User: A tryptophan stands out on a mostly helical patch of my target, a hemerythrin-like domain-containing protein from Betaproteobacteria.

The target sequence is MIEWTPALSTGVALLDEHHKAIFQWLAELESATIDERTLFGVYAITRLKHYMREHFAAEEALMKAAGYPDLAAHMAEHAEFRAKLAELQLKSIGQDISIDTVRFLRGWLTNHISKTDMAYVPYLKS

The starting nanobody is QVQLVESGGGLVQAGGSLRLSCAASGFTISDYDTAWFRRAPGKEREFVAAIFRDGDNTYYADSVKGRFTISRDHAKNTVSLQMNSLRPEDTAVYYCAAPKKPSLLPTRSSKWDYWGQGTRVTVSA

This is the structural model for those sequences.
């Protein structure tokens, strides 16, 4: 299941829009043909990397403002994913996005959004 | 409210150059991906080039790579397509487009929501 649902709402429109876009992109990557993955491989990872940087910055700012007690652990999870995206970007030079890469992105992002992010929701102002 | 307006089309001899411009109103161009598509007589729209809102990442159809350059001017709120070494097969109406949401599959015209009226480019032999 890789679709955003209202049960995943953070109560913050900006964050919900970011999460919806991420789910849309995961669906696009899963539906992409081999030729599309070959053409877009490096650029898809690069685009996701830039988008996640913007998204994580917005999340971290809101968690900090709300005094979310597990902020440091949440930021560490973000930093690990950004490092993994940079690694994947380097590996994708001259190569397609592999199915294993798509599975990793889906698994990590859906778990992060549906579980790790949901922990901060009670601390955010509506 | 959201509008894209192309300009700069015209008649040019093969081997010549032309610069197309796409002016955006009702939104800030740097917040959106922007693409150029073209439609030759009797054919469907085809992808030409795109520039993504995040950074200056650019993508080109194989048929124009090395000859065309897409760029963005944030101060003028425009996207441009510099077309060099033009060929008769580049003859088409050129369209500027932007999506409501970013996509990873920029060559599919169905992924683009806002379209200009087009500007005609004719390349004579």
């Amino acid at each position: 299941m890789i679709e955003w649902t209202p049960a995943l709402s953070t109560g913050v429109a900006l964050l919900d829009e970011h999460h919806k876009a991420i789910f849309q992109w995961l669906a696009e990557l899963e539906s992409a043909t081999i030729d599309e993955r070959t053409l877009f491989g490096v650029y898809a990872i690069t685009r996701l990397k830039h988008y996640m940087r913007e998204h994580f910055a917005a999340e971290e700012a809101l968690m900090k403002a709300a005094g979310y007690p597990d902020l440091a652990a949440h930021m560490a999870e973000h930093a690990e994913f950004r490092a993994k995206l940079a690694e994947l970007q380097l590996k994708s030079i001259g190569q397609d996005i592999s199915i294993d890469t798509v599975r990793f992105l889906r698994g990590w992002l859906t778990n992060h959004i549906s579980k790790t992010d949901m922990a901060y929701v009670p601390y955010l102002k509506s | 409210q959201v509008q894209l307006v192309e300009s700069g089309g015209g008649l040019v001899q093969a081997g010549g150059s032309l610069r197309l411009s796409c002016a955006a109103s009702g939104f800030t161009i740097s917040d959106y991906d922007t693409a150029w598509f073209r439609r030759a007589p009797g054919k469907e729209r085809e992808f030409v080039a795109a520039i993504f809102r995040d950074g200056d990442n650019t993508y080109y159809a194989d048929s124009v790579k090395g000859r065309f350059t897409i760029s963005r001017d944030h101060a003028k709120n425009t996207v441009s397509l510099q077309m060099n070494s033009l060929r008769p097969e580049d003859t088409a109406v050129y369209y500027c487009a932007a999506p409501k949401k970013p996509s990873l599959l920029p060559t599919r015209s169905s992924k683009w929501d806002y379209w200009g009226q087009g500007t005609r480019v004719t390349v004579s032999a």

How do they meet?

Advisor: Every structure and binding outcome here is computed, not measured. That tryptophan, target W25, joins L29, A44 and R47 around L104 of the binder's CDR3 loop. Binder K111 and R108 form salt bridges with target E28 and E36 respectively, while CDR1 and CDR2 approach target R47. This design starts as the current lead, against which each mutant is compared.

User: What does P102N do in CDR3?

Advisor: It is predicted to be damaging. The proline rests against target W25 and makes a backbone hydrogen bond to it, while the mutant has no reliable placement. Proline's rigidity may help shape the loop.

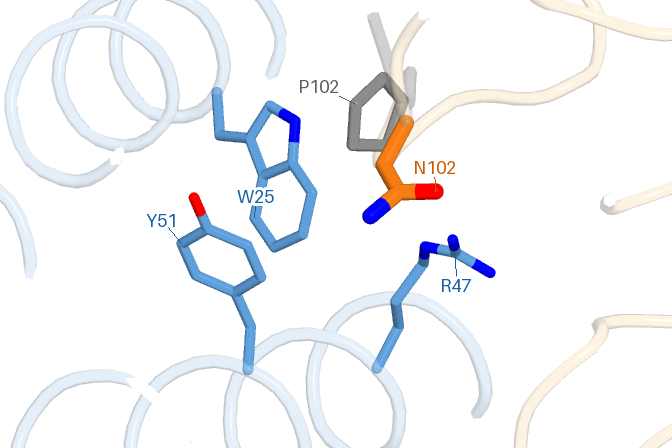
P102N near target W25, R47 and Y51, with the old side chain gray, the new one orange and target residues blue. These views use one predicted model apiece and draw its polar contacts as dashes; the discussion ignores those that don't recur across predictions.

User: And R108F, further along that loop?

Advisor: Computed binding goes down. Phenylalanine cannot replace arginine's salt bridge to target E36, which may be why the modelled complex becomes uncertain.

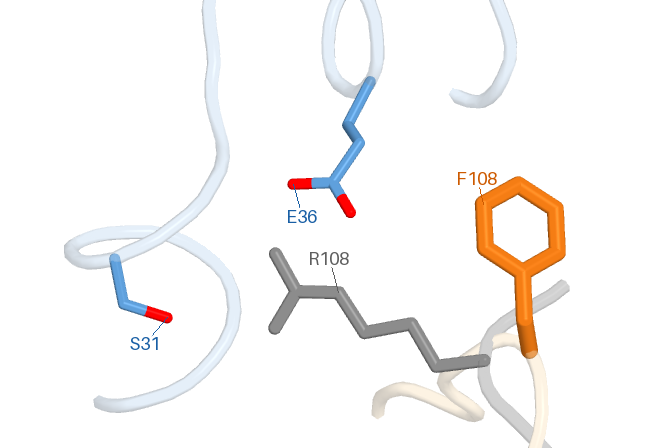
R108F overlaid on the earlier pose, beside target S31 and E36.

User: What about L104I in CDR3?

Advisor: It is predicted to be tolerated, with no gain, so leucine stays. Isoleucine keeps the contacts with target W25, L29 and A44 and the backbone hydrogen bond to E28, while packing against E28 instead of R47. Either hydrophobic shape seems to fit.

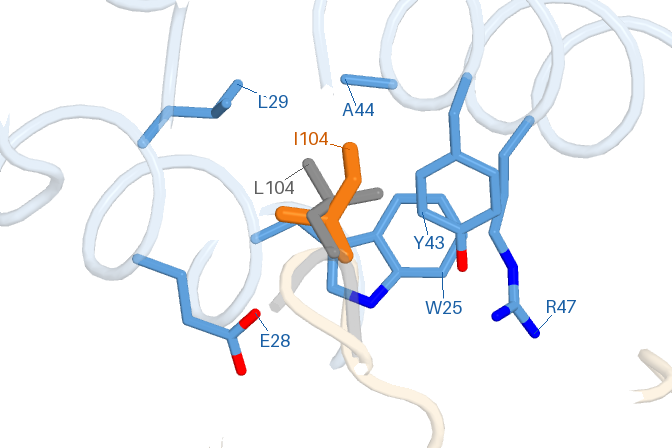
L104I among target W25, E28, L29, A44 and R47.

User: How does its neighbor fare, with L105H?

Advisor: This mutant scores below the current lead. Leucine lies against target E28, E36 and F40; with histidine, no dependable arrangement emerges. A polar ring may suit that spot less well.

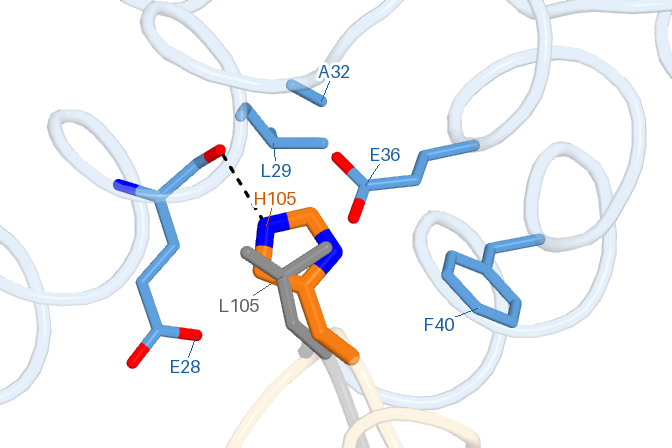
L105H with target E28, E36 and F40.

User: What if R53E reverses a charge in CDR2?

Advisor: Computed binding is about unchanged, and arginine stays. It pairs with target E54 but sits near the positive R47, whereas glutamate makes no lasting contact. Losing both an attraction and a repulsion may cancel out.

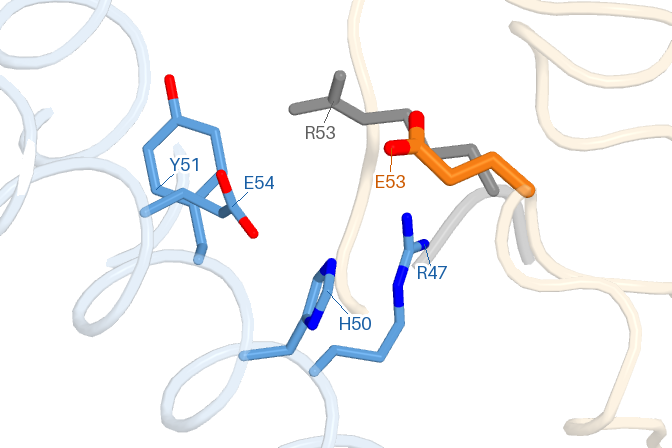
R53E near target R47 and E54.

User: And F52L, also in CDR2?

Advisor: It scores level with the current lead and is not kept. Phenylalanine leans on target R47 and leucine only grazes it, suggesting that this contact contributes little.

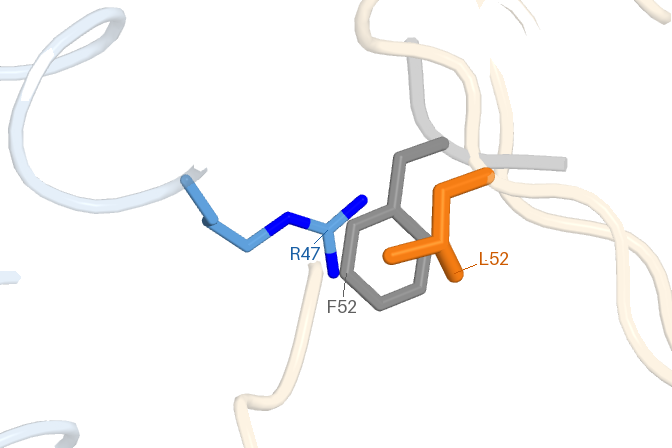
F52L beside target R47.

User: What does D33N/L104V do, across CDR1 and CDR3?

Advisor: It gives a poorer predicted binder, with no trustworthy placement. Asparagine removes the charge that pairs with target R47, and valine shortens the side chain reaching target W25 and L29. Either substitution could be responsible.

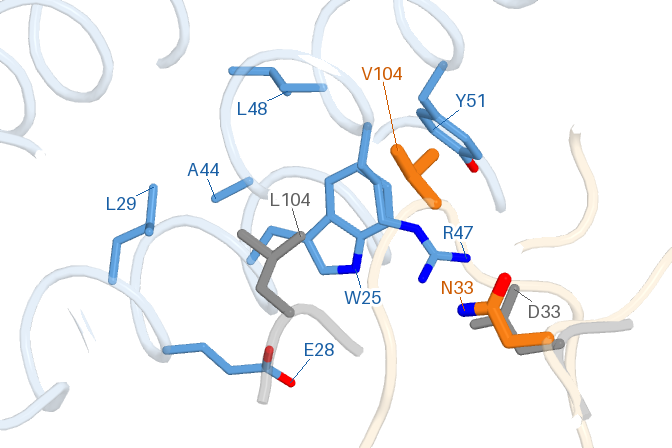
D33N/L104V overlaid on the earlier pose, with target W25, L29, A44 and R47.

User: How about F52M/Y59F in CDR2?

Advisor: The pair is predicted to be advantageous and becomes the current lead. Methionine keeps the contact with target R47 and adds Y43 and T46. Binder F59, lacking tyrosine's hydroxyl, stays on target Y43 and adds V42. Broader nonpolar packing may explain the gain, but neither substitution can be credited alone.

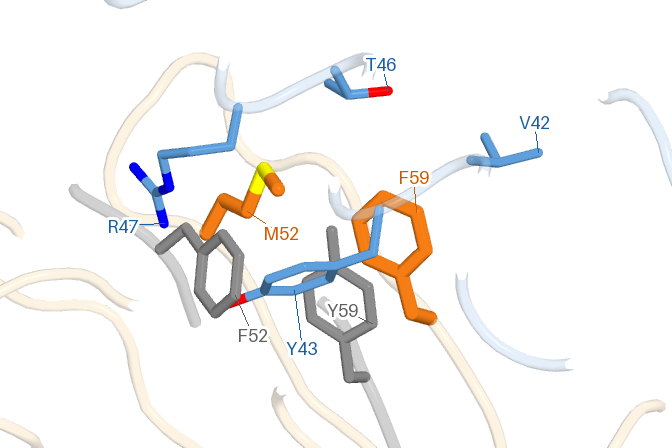
F52M/Y59F against target V42, Y43, T46 and R47.

User: What happens with S103M in CDR3?

Advisor: Computed binding goes down. Serine's hydrogen bond to target E28 gives way to a backbone bond to R47. Other contacts shift too: binder F59 trades target V42 for F40, and binder P106 leaves target Y43. The small hydroxyl side chain seems better suited here.

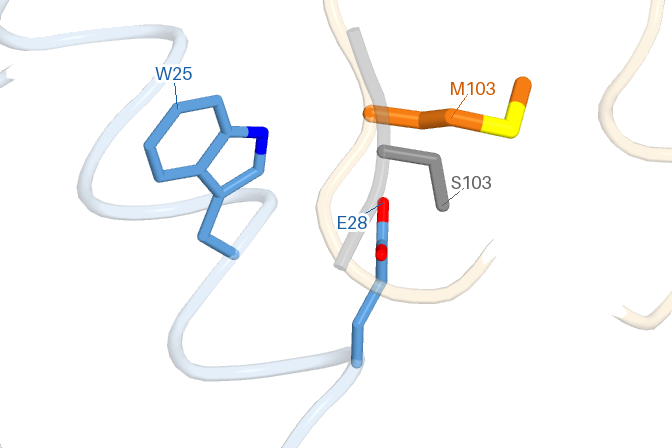
S103M near target W25 and E28.

User: And P106I in the same loop?

Advisor: It scores above the current lead and is carried forward. Proline touches target F40 and Y43, whereas isoleucine touches L39 and F40. Target Y43 gains a hydrogen bond from binder D54 and packing from N57. Binder F59 swaps target V42 for L39, and binder M52 leaves target T46 and R47. The interface appears to resettle around target L39 and Y43.

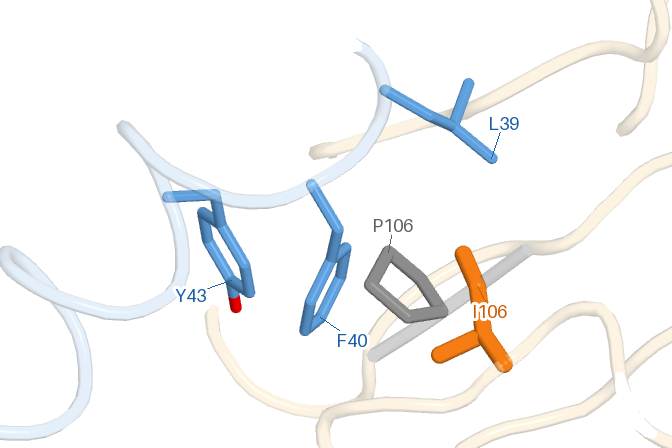
P106I with target L39, F40 and Y43.

User: What about F59Y/L104V, in CDR2 and CDR3?

Advisor: This mutant is a poorer predicted binder. Tyrosine loses target L39, and valine no longer reaches target W25 or L29. Thinner hydrophobic packing is a possible cause, though the substitutions' effects cannot be separated.

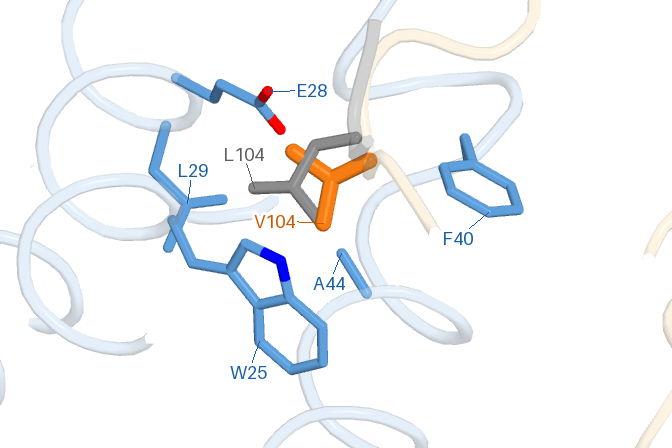
The L104V substitution among target W25, L29, F40 and A44.

User: How does T107K fare in CDR3?

Advisor: Computed binding goes up, making this the current lead. Threonine only brushes target E36 and L39, while lysine settles against L39, probably using its long hydrocarbon stem. It forms no salt bridge. Binder R53 also moves clear of the like-charged target R47, which may help, although binder I106 loses target F40.

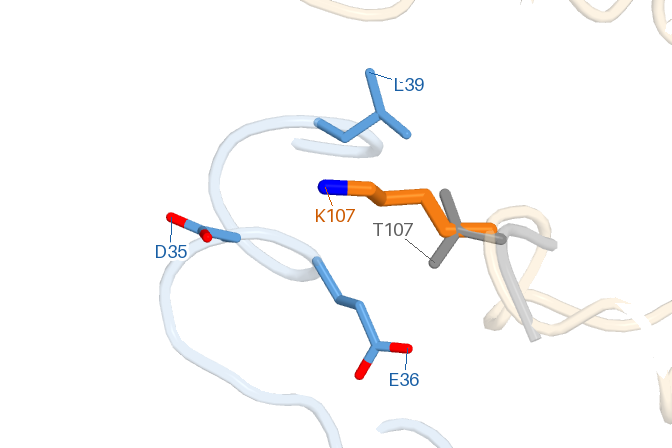
T107K beside target D35, E36 and L39.

User: What does M52W do in CDR2?

Advisor: It is predicted to be severely damaging. Methionine touches just target Y43; tryptophan hydrogen-bonds to it and spreads over T46, R47 and H50. However, binder N57 loses target Y43 and binder F59 loses target L39. The bulky ring may gain its contacts by displacing more useful ones.

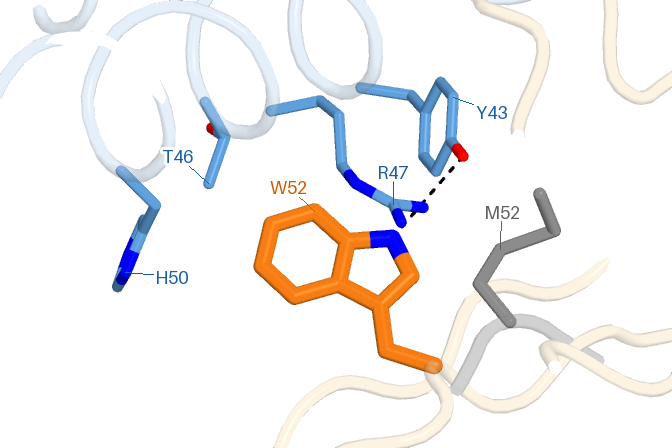
M52W against target Y43, T46, R47 and H50.

User: And F59Y/L104V again, now with binder K107 present?

Advisor: It scores far below the current lead. This time both positions keep their partners, and valine even adds packing against target E28. The contacts do not explain the drop, which also weakens lost packing as the earlier explanation.

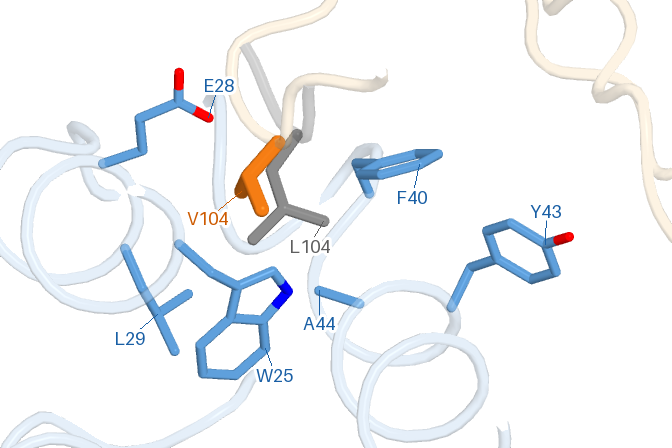
The L104V substitution with target W25, E28, L29, F40 and A44.

User: What about R108G in CDR3?

Advisor: Computed binding goes down sharply, and the binder's position becomes uncertain. Glycine may loosen the loop, but like phenylalanine it also removes the salt bridge to target E36, suggesting a shared cause.

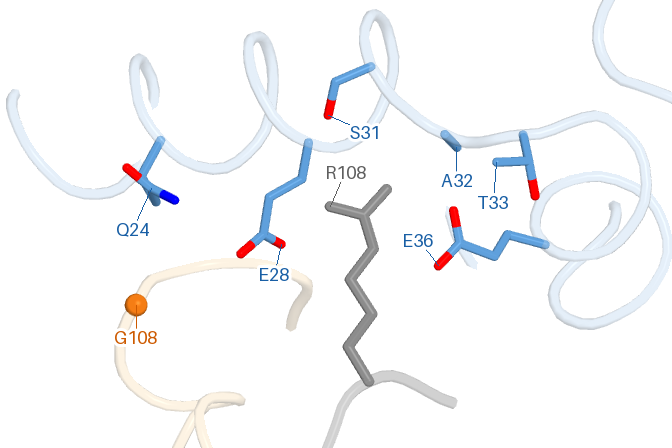
R108G overlaid on the earlier pose, near target S31, A32 and E36.

User: And S103D in that loop?

Advisor: It is a much poorer predicted binder, with no convincing docked arrangement. Serine hydrogen-bonds to target E28, whereas aspartate brings a negative charge that probably repels it.

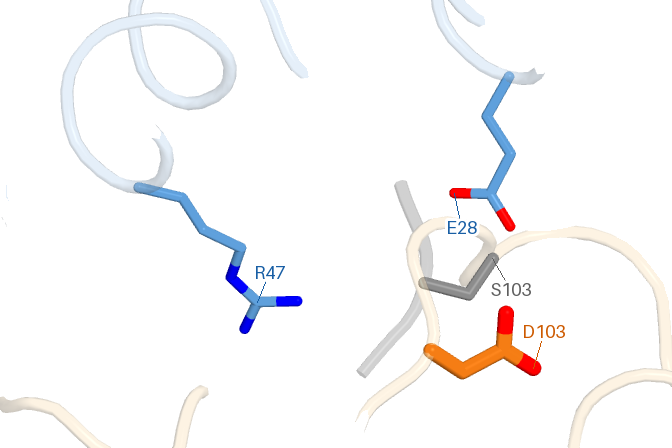
S103D overlaid on the earlier pose, with target E28 and R47.

User: How about K111V, late in CDR3?

Advisor: It is predicted to be strongly damaging. Lysine's salt bridge to target E28 disappears, and the short, neutral valine finds no stable partner. Despite some new contacts elsewhere, binder F59 and I106 both lose target L39, so the bridge may help orient the whole interface.

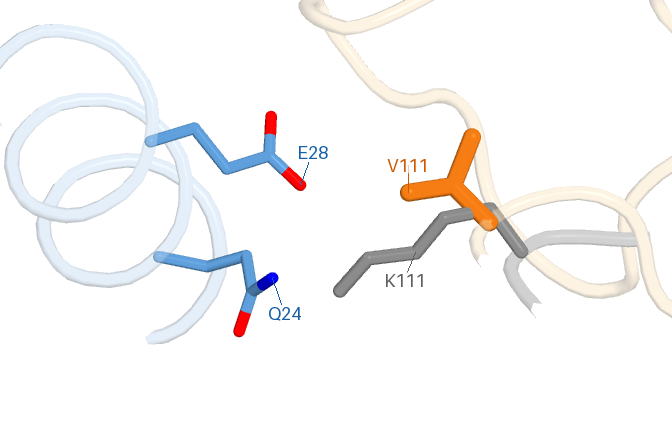
K111V near target Q24 and E28.

User: What does P102E do in CDR3?

Advisor: It scores below the current lead. Proline now only skims target R47, and glutamate forms a salt bridge with it, but binder R53 also comes close to that positive charge. Since asparagine fares poorly here too, losing proline's rigidity may outweigh the new bridge.

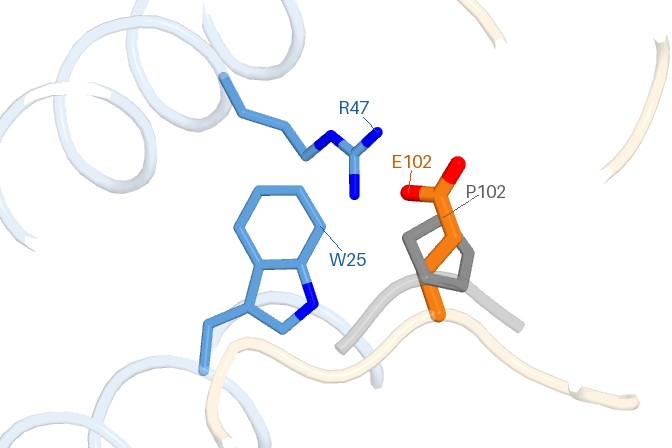
P102E beside target W25 and R47.

User: Which design comes out best overall?

Advisor: The one carrying F52M/Y59F/P106I/T107K. It scores far above the start, and its interface is predicted with confidence.

Its sequence is QVQLVESGGGLVQAGGSLRLSCAASGFTISDYDTAWFRRAPGKEREFVAAIMRDGDNTFYADSVKGRFTISRDHAKNTVSLQMNSLRPEDTAVYYCAAPKKPSLLIKRSSKWDYWGQGTRVTVSA

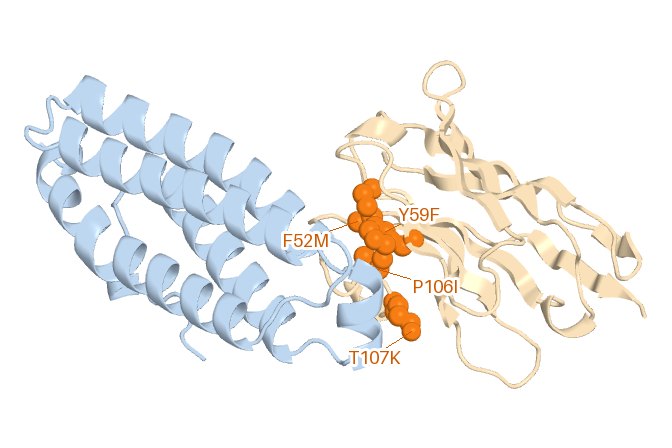
The final complex, with the target pale blue, the binder pale orange and the F52M/Y59F/P106I/T107K side chains as orange spheres.

User: So what does this target want from a binder?

Advisor: The predictions favor hydrophobic packing flanked by partners for the target's glutamates. On the binder, that means positive K111 and a small hydrogen-bonding S103 for target E28, and positive R108 for target E36. Binder position 104 suits leucine or isoleucine against target W25, L29 and A44, with leucine beside it at 105.

Target L39 favors nonpolar surface from binder F59, I106 and K107. Binder F59 also covers target F40 and Y43, and binder M52, D54 and N57 gather around that tyrosine.

The predictions argue against removing the positive charges at binder 108 and 111, replacing P102, or placing methionine or aspartate at 103, histidine at 105 or tryptophan at 52. Valine at 104 is suspect, though it appears only alongside other substitutions. An added contact is worth pursuing only when the predicted interface as a whole benefits.